The site on the F0F1 ATP synthase epsilon subunit from Aeriscardovia sp. posed a problem of mixed chemistry. Its strands displayed aromatic and aliphatic side chains, while the adjoining loops carried charges. A binder had to cover the greasy surface without leaving nearby polar groups cut off from both water and hydrogen-bonding partners.

Target sequence: MAAKTFDVTVASREKPLWQGKASQVQVPALGGGLAFLPGHASSFVLLSKGDLKINGEKDLAFSIEGGFASFEKNQMVIAVDSGEEEELKPKKA

Starting minibinder, 63 residues: DDDDEERYAYYDSPDGRRYRLHARFEGDVARLVVEYEDDGRWHPLPLSQTLPREVAERLLPRQ

Predicted structure:
């Protein structure tokens, strides 16, 4: 059984941020945090300030100021007003 | 200012494709649709949201 992935694009008003494949994306949606997985139903959610976390071949995080996320046909587009990539540190303790 | 009809915010992606959030303000609410640019044309994604005006304005500040 191979892990499924979906395409992710992280765009911003200032500059392109990231594009690649992920097995999970967590967004700071206005109604509360949400996680997207392969096969997720089509969704359009609005984002607040918070952390955008991407898991897959590599793990990434962005500190964002808000935006939107759209998931459709196994493709996720995340667009943020501003964002800065953060290096994730291993801290599972 | 009374330009509450429509607003757009534009976003650049790493593959060069542009996206925009298209909001139509109608009184105290806004309808939002995401659009992407392909070959010089904008295409709406099928999902939309209706939000209170003040929430939509945080995403699309006045010009």
């Amino acid at each position: 059984m191979a892990a499924k992935t979906f395409d992710v694009t992280v765009a911003s008003r200032e500059k392109p941020l990231w594009q690649g494949k992920a097995s999970q994306v967590q967004v700071p949606a206005l109604g509360g945090g949400l996680a997207f997985l392969p096969g997720h139903a089509s969704s359009f959610v609005l984002l607040s300030k918070g952390d955008l976390k991407i898991n897959g071949e590599k793990d990434l995080a962005f500190s964002i100021e808000g935006g939107f996320a759209s998931f459709e046909k196994n493709q996720m587009v995340i667009a943020v007003d501003s964002g800065e990539e953060e290096e994730l540190k291993p801290k599972k303790a | 200012d009374d330009d509450d009809e429509e607003r757009y915010a534009y976003y650049d992606s790493p593959d060069g494709r542009r996206y925009r959030l298209h909001a139509r303000f109608e009184g105290d609410v806004a309808r939002l649709v995401v659009e992407y640019e392909d070959d010089g044309r904008w295409h709406p994604l099928p999902l939309s949201q209706t939000l209170p005006r003040e929430v939509a304005e945080r995403l699309l500040p006045r010009q």

All structures, and all gains or losses in binding, were computed rather than measured. A script chose the substitutions, and each mutant was built on the running best and compared with it.

## Mutant 1: Y10D, L32P, L59P

In the binder, Tyr10 on strand 1 grazed target Ser12 and Arg13, and Leu32 on strand 3 rested against target Phe44. Helix residue Leu59 touched target Leu46 and made a backbone hydrogen bond to Arg13. The Y10D/L32P/L59P mutant showed far poorer predicted binding and could not be placed reliably on the target. Prolines disrupt strands and helices, so the fold may have suffered.

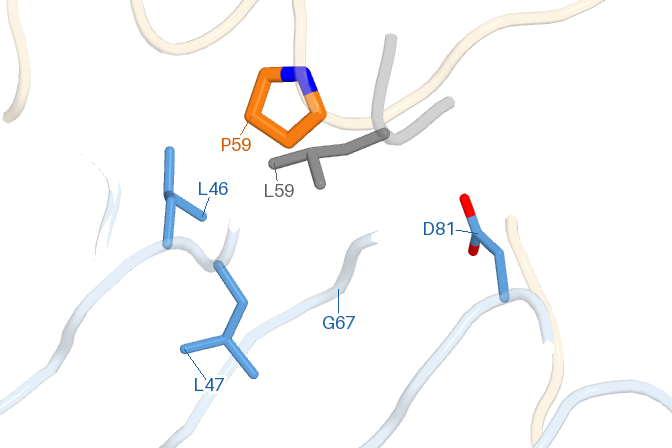
L59P near target Leu46, Leu47, Gly67 and Asp81, with the old side chain gray, the new one orange and target residues blue. Throughout, dashed lines are the polar contacts of just the one model drawn; the text follows the consensus of the predictions, so the two can differ.

## Mutant 2: Q49D, L59M

Binder Gln49, on strand 5, lay against target Phe44 and hydrogen-bonded to its backbone, while binder Leu59 met target Leu46 and Arg13. Once Q49D and L59M were introduced, the design became a much weaker binder in the model. No dependable complex emerged. A carboxylate beside the phenyl ring may have been costly, but the methionine could not be cleared of blame.

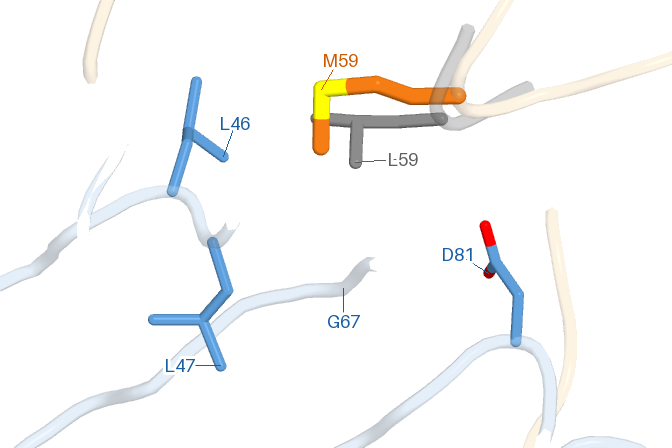
L59M with target Leu46, Leu47, Gly67 and Asp81.

## Mutant 3: L59Y

L59Y changed only the helix leucine that contacted target Leu46 and Arg13. Binding was predicted to be stronger than that of the running best, and the substitution was carried forward. Tyr59 kept both contacts, reached target Leu47 and Gly67, and hydrogen-bonded to the backbone of that leucine. A broad ring with a polar tip probably suited a patch offering both nonpolar surface and accessible backbone.

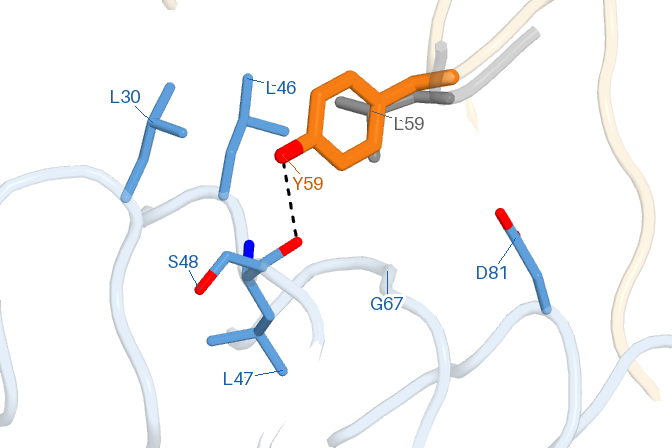
L59Y among target Leu30, Leu46, Leu47 and Gly67.

## Mutant 4: S13M, L47M

Binder Ser13, on strand 1, skimmed target Thr9, Ala11 and Pro16, and the binder's own Leu47, in a loop, covered target Ser42, Ser43 and Phe44. Relative to the running best, S13M/L47M was predicted to be very detrimental to binding. Met13 pressed against target Thr9, Ala11, Val77 and Ala79, while Met47 let go of Ser42. The backbone hydrogen bond between binder Asp12 and target Ser12 disappeared, suggesting that bulk at position 13 had pried the strands apart.

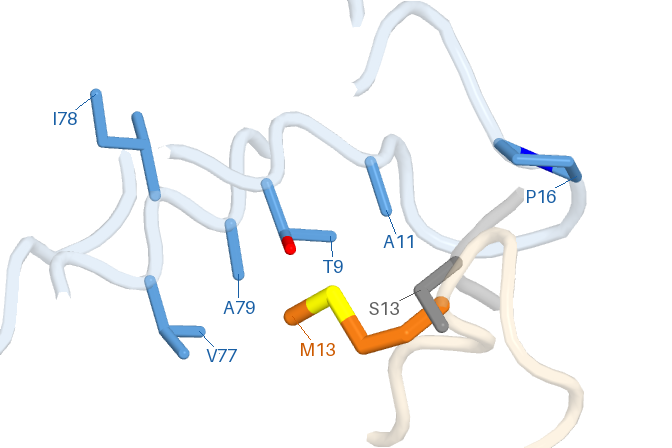
S13M beside target Thr9, Ala11, Val77 and Ala79.

## Mutant 5: V34W

V34W enlarged a strand 3 valine that sat against target Phe44 and Phe68. In short, much worse binding was expected. Trp34 touched target Phe44, Val77 and Ala79, but binder Leu32 lost its contact with Phe44, and binder Asp15 and Gln49 lost hydrogen bonds to target Gln19 and Phe44, respectively. The indole was probably too large to fit without displacing its neighbors.

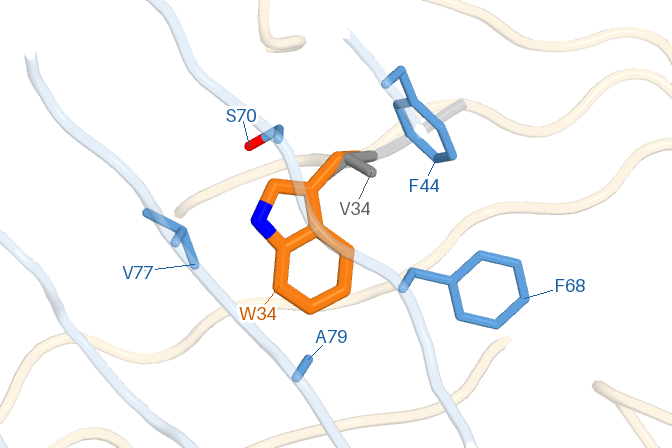
V34W with target Phe44, Phe68, Val77 and Ala79.

## Mutant 6: D12N, V55D, Y59H

Binder Asp12, on strand 1, paired with the backbone of target Ser12 and touched Pro16. In the helix, Val55 brushed target Leu30 and Tyr59 covered the patch around target Leu46. Modelled engagement by the D12N/V55D/Y59H mutant waned. Asn12 kept the pairing and bonded to the target's Arg13 backbone, Asp55 found no stable partner, and His59 touched only target Leu30 and Leu46. Losing the tyrosine's hydrogen bonds plausibly contributed.

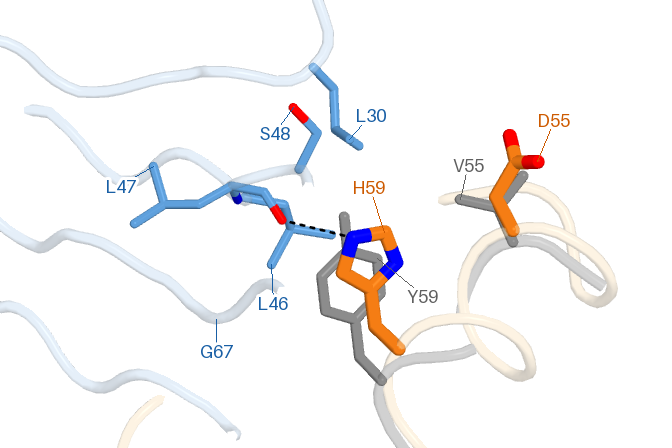
Y59H and V55D near target Leu30, Leu46 and Leu47.

## Mutant 7: D12M, D15E, V34I

Binder Asp12 adjoined target Ser12 and Pro16, loop residue Asp15 hydrogen-bonded to target Gln19, and binder Val34 met target Phe44 and Phe68. The D12M/D15E/V34I mutant showed poorer computed binding. All three replacements kept the same partners, so the contacts left the decline unexplained.

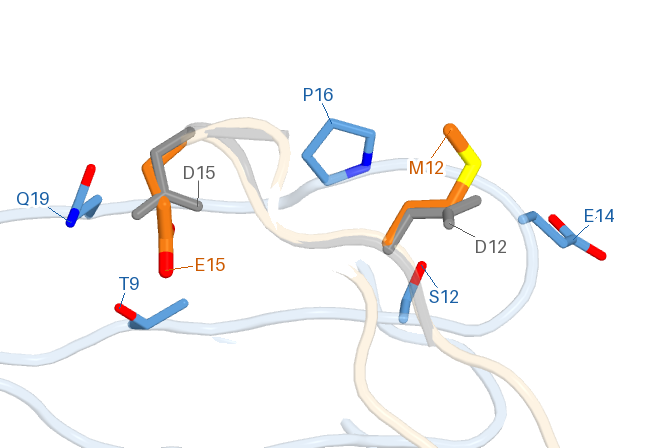
D12M and D15E with target Ser12, Pro16 and Gln19.

## Mutant 8: L21P, V33A, L51E

On binder strands 2, 3 and 5, Leu21 contacted target Phe44 and Phe68, Val33 scarcely reached Phe44, and Leu51 leaned on target Leu46. With L21P, V33A and L51E in place, the design was predicted to be a far weaker binder. Pro21 retained only Phe68, the other two kept their contacts, and binder Gln49 lost its hydrogen bond. A distorted strand or a charge against leucine could have been responsible.

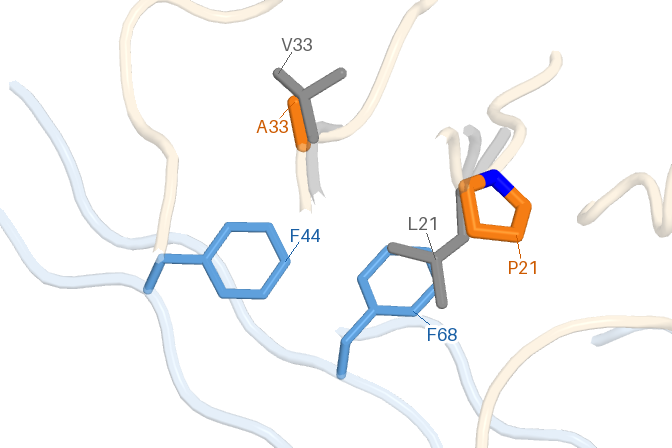
L21P and V33A beside target Phe44 and Phe68.

## Mutant 9: Y19F, Y59R

Y19F removed the hydroxyl from a strand 2 residue touching target Val77, and Y59R replaced the ring lying over target Leu46, Leu47 and Gly67. Computed binding was weaker than that of the running best. Phe19 still met Val77. Arg59 kept Leu46 and the bond to the Leu47 backbone but gave up its other contacts, perhaps because a flexible chain covered the patch less well than a ring.

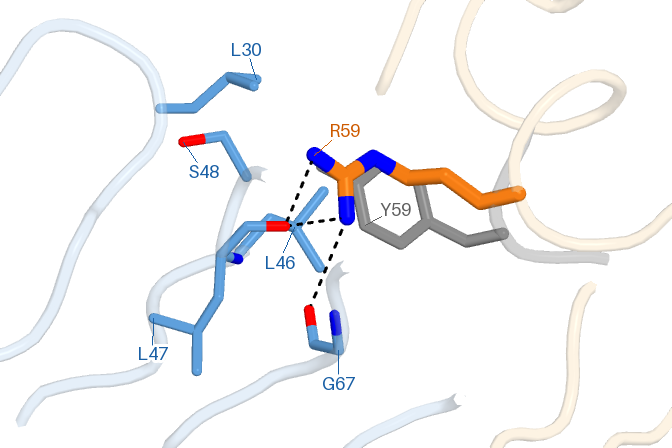
Y59R near target Leu46, Leu47 and Gly67.

## Mutant 10: D12K, Q49Y

Binder Asp12 lay along target Ser12 and Pro16, and binder Gln49 both touched and hydrogen-bonded to target Phe44. By the prediction, D12K/Q49Y was likely detrimental to binding. Lys12 preserved the backbone pairing and met target Lys15, while Tyr49 touched Phe44 without the hydrogen bond. Repulsion between the lysines and crowding by the tyrosine were both possible causes.

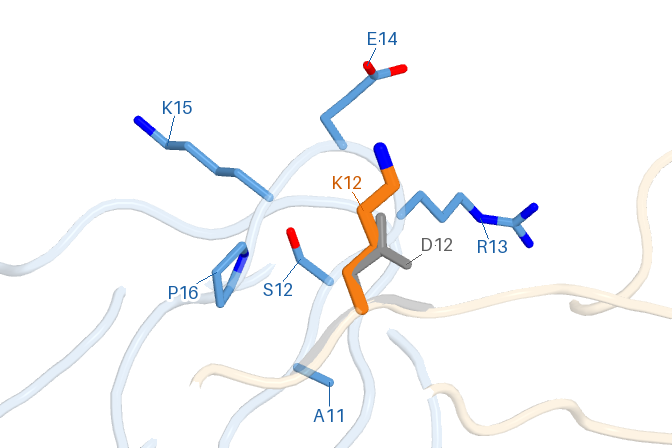
D12K alongside target Ser12, Lys15 and Pro16.

## Mutant 11: S48T, Y59H

S48T altered a loop residue in faint contact with target Phe44, and Y59H replaced the tyrosine bonded to target Arg13 and Leu47. The prediction, briefly, was much worse binding. Thr48 stayed peripheral, and His59 only grazed target Leu30, Leu46, Leu47 and Asp81. Histidine had now appeared in two losing mutants, which made it the likelier culprit, though it was not tested alone.

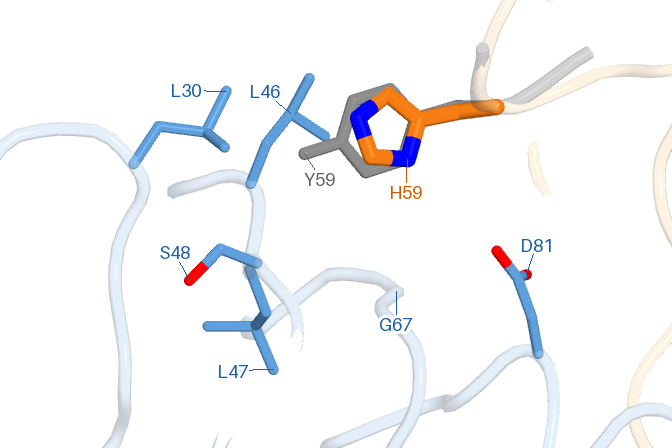
Y59H with target Leu30, Leu46, Leu47 and Asp81.

## Mutant 12: Y11A, P14M, L32M

On strand 1, Tyr11 spanned target Ser12, Arg13, Phe68, Ala79 and Val80 and hydrogen-bonded to Asp81, while Pro14 nestled against target Pro16, Trp18 and Gln19. Binder Leu32 touched target Phe44 and Leu46. Predicted engagement by the Y11A/P14M/L32M mutant fell sharply, and its position on the target was uncertain. Removing so well connected a ring probably mattered, although any of the three substitutions could have contributed.

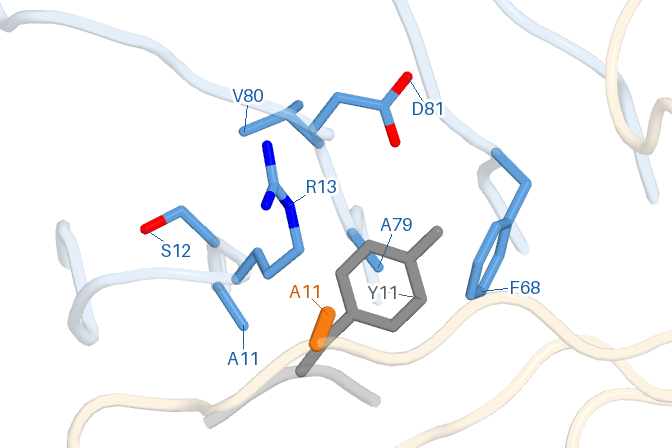
Y11A among target Arg13, Phe68, Ala79 and Asp81.

## Mutant 13: S13A, L21I, Q49V

Binder Ser13 lightly touched target Thr9, Ala11 and Pro16, binder Leu21 met target Phe44 and Phe68, and binder Gln49 bonded to the Phe44 backbone. The S13A/L21I/Q49V mutant showed better predicted binding and became the running best.

Ala13 remained in light contact, Ile21 kept Phe68, and Val49 rested on Phe44 without a hydrogen bond, so that bond was evidently dispensable. Elsewhere, binder Tyr11 gained target Ala11. Target Phe68 exchanged binder Tyr11 and Val34 for Leu32 and Tyr59, with Leu32 leaving Phe44. The strand preference of isoleucine and valine may have helped, but no single substitution could be credited.

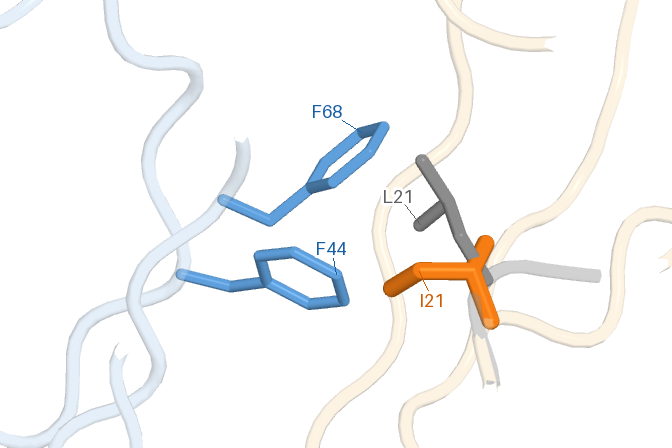
L21I beside target Phe44 and Phe68.

## Mutant 14: P14V, D15T, V34N

Binder Pro14 sat against target Pro16, Trp18 and Gln19, binder Asp15 also touched Gln19, and binder Val34 contacted target Phe44. Once P14V, D15T and V34N were introduced, the design became a far weaker binder by computation. The complex was too uncertain to interpret. Losing the rigid proline, or putting a polar amide against phenylalanine, may have done the damage.

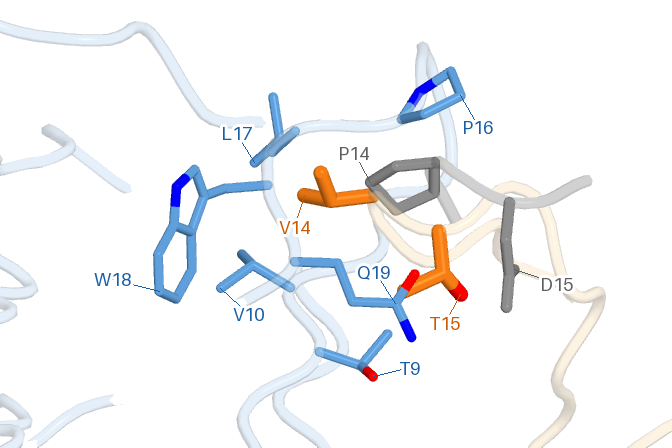
P14V and D15T, laid onto the earlier design's pose, near target Pro16, Trp18 and Gln19.

## Mutant 15: D12L, D15H

D12L replaced the aspartate beside target Ser12 and Pro16, and D15H replaced the one touching target Gln19. Modelled binding was stronger than that of the running best, and both were carried forward. Leu12 kept the backbone pairing and Pro16 and added target Lys15, whereas His15 hardly reached Gln19. Leucine may have suited the proline ring and the lysine's aliphatic stem, though its effect was not separated from the histidine's.

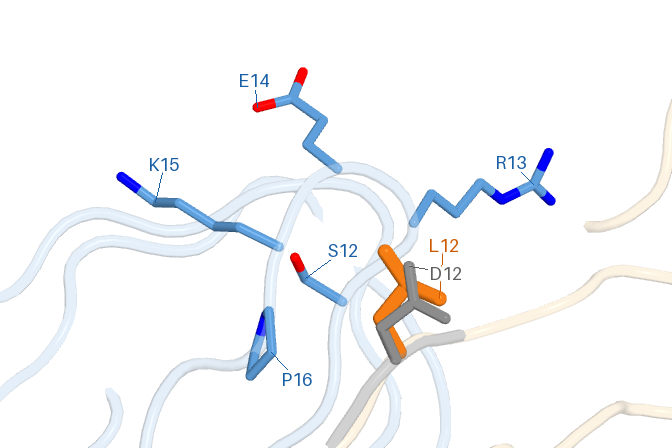
D12L with target Ser12, Lys15 and Pro16.

## Mutant 16: L47R

L47R put a charge on the binder loop position covering target Ser42, Ser43 and Phe44. It was predicted to be about neutral for binding and was not kept. Arg47 touched the same residues, presumably using its stem in place of leucine while its charged tip stayed in water.

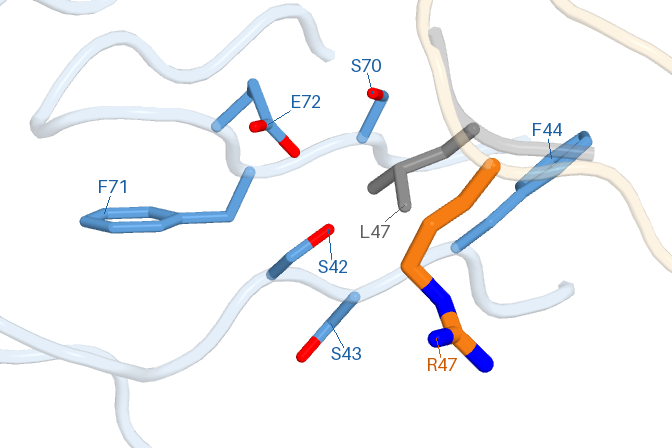
L47R near target Ser42, Ser43, Phe44 and Glu72.

## The final design

The best design overall was mutant 15, carrying D12L, S13A, D15H, L21I, Q49V and L59Y. It was predicted to bind far better than the starting design, with a confidently modelled interface.

Final sequence: DDDDEERYAYYLAPHGRRYRIHARFEGDVARLVVEYEDDGRWHPLPLSVTLPREVAERYLPRQ

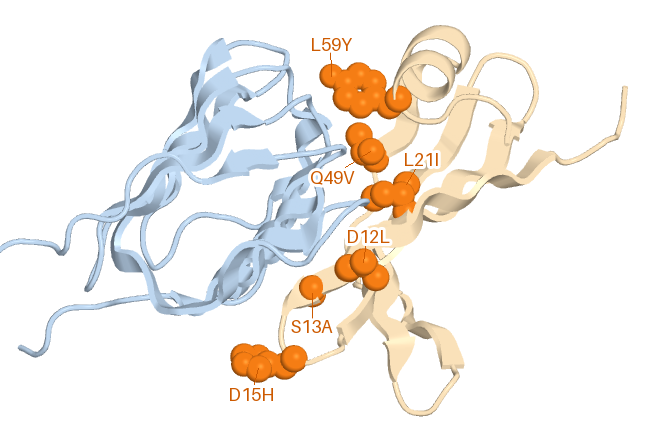
The whole final complex, with the target pale blue, the binder pale orange and side chains that differ from the start as orange spheres.

## What the target favored

The predictions favored a largely nonpolar binder face, with a backbone pairing between binder position 12 and target Ser12. The clearest preference was for tyrosine at binder position 59, the only gain traced to a single substitution. It ended up covering target Leu46, Leu47 and Phe68 and bonding to the Leu47 backbone. Mutants carrying histidine or arginine there fared worse.

Along binder strand 1, the favored arrangement was a broad aromatic at 11, leucine at 12, a small residue at 13 and proline at 14, with Tyr19 of the next strand meeting target Thr9 and Val77. Modest aliphatic side chains at binder positions 21, 32, 34, 49 and 51 covered target Phe44, Leu46 and Phe68. Most of these preferences came from combined substitutions and were correspondingly less certain. Binder position 47 accepted either leucine or arginine.

The predictions argued directly against tryptophan at binder position 34. More tentatively, they argued against bulk at 13, new prolines in strands or the helix, and acidic side chains facing the target's hydrophobic residues. Added contacts were a poor bargain when they came at the cost of the backbone pairing.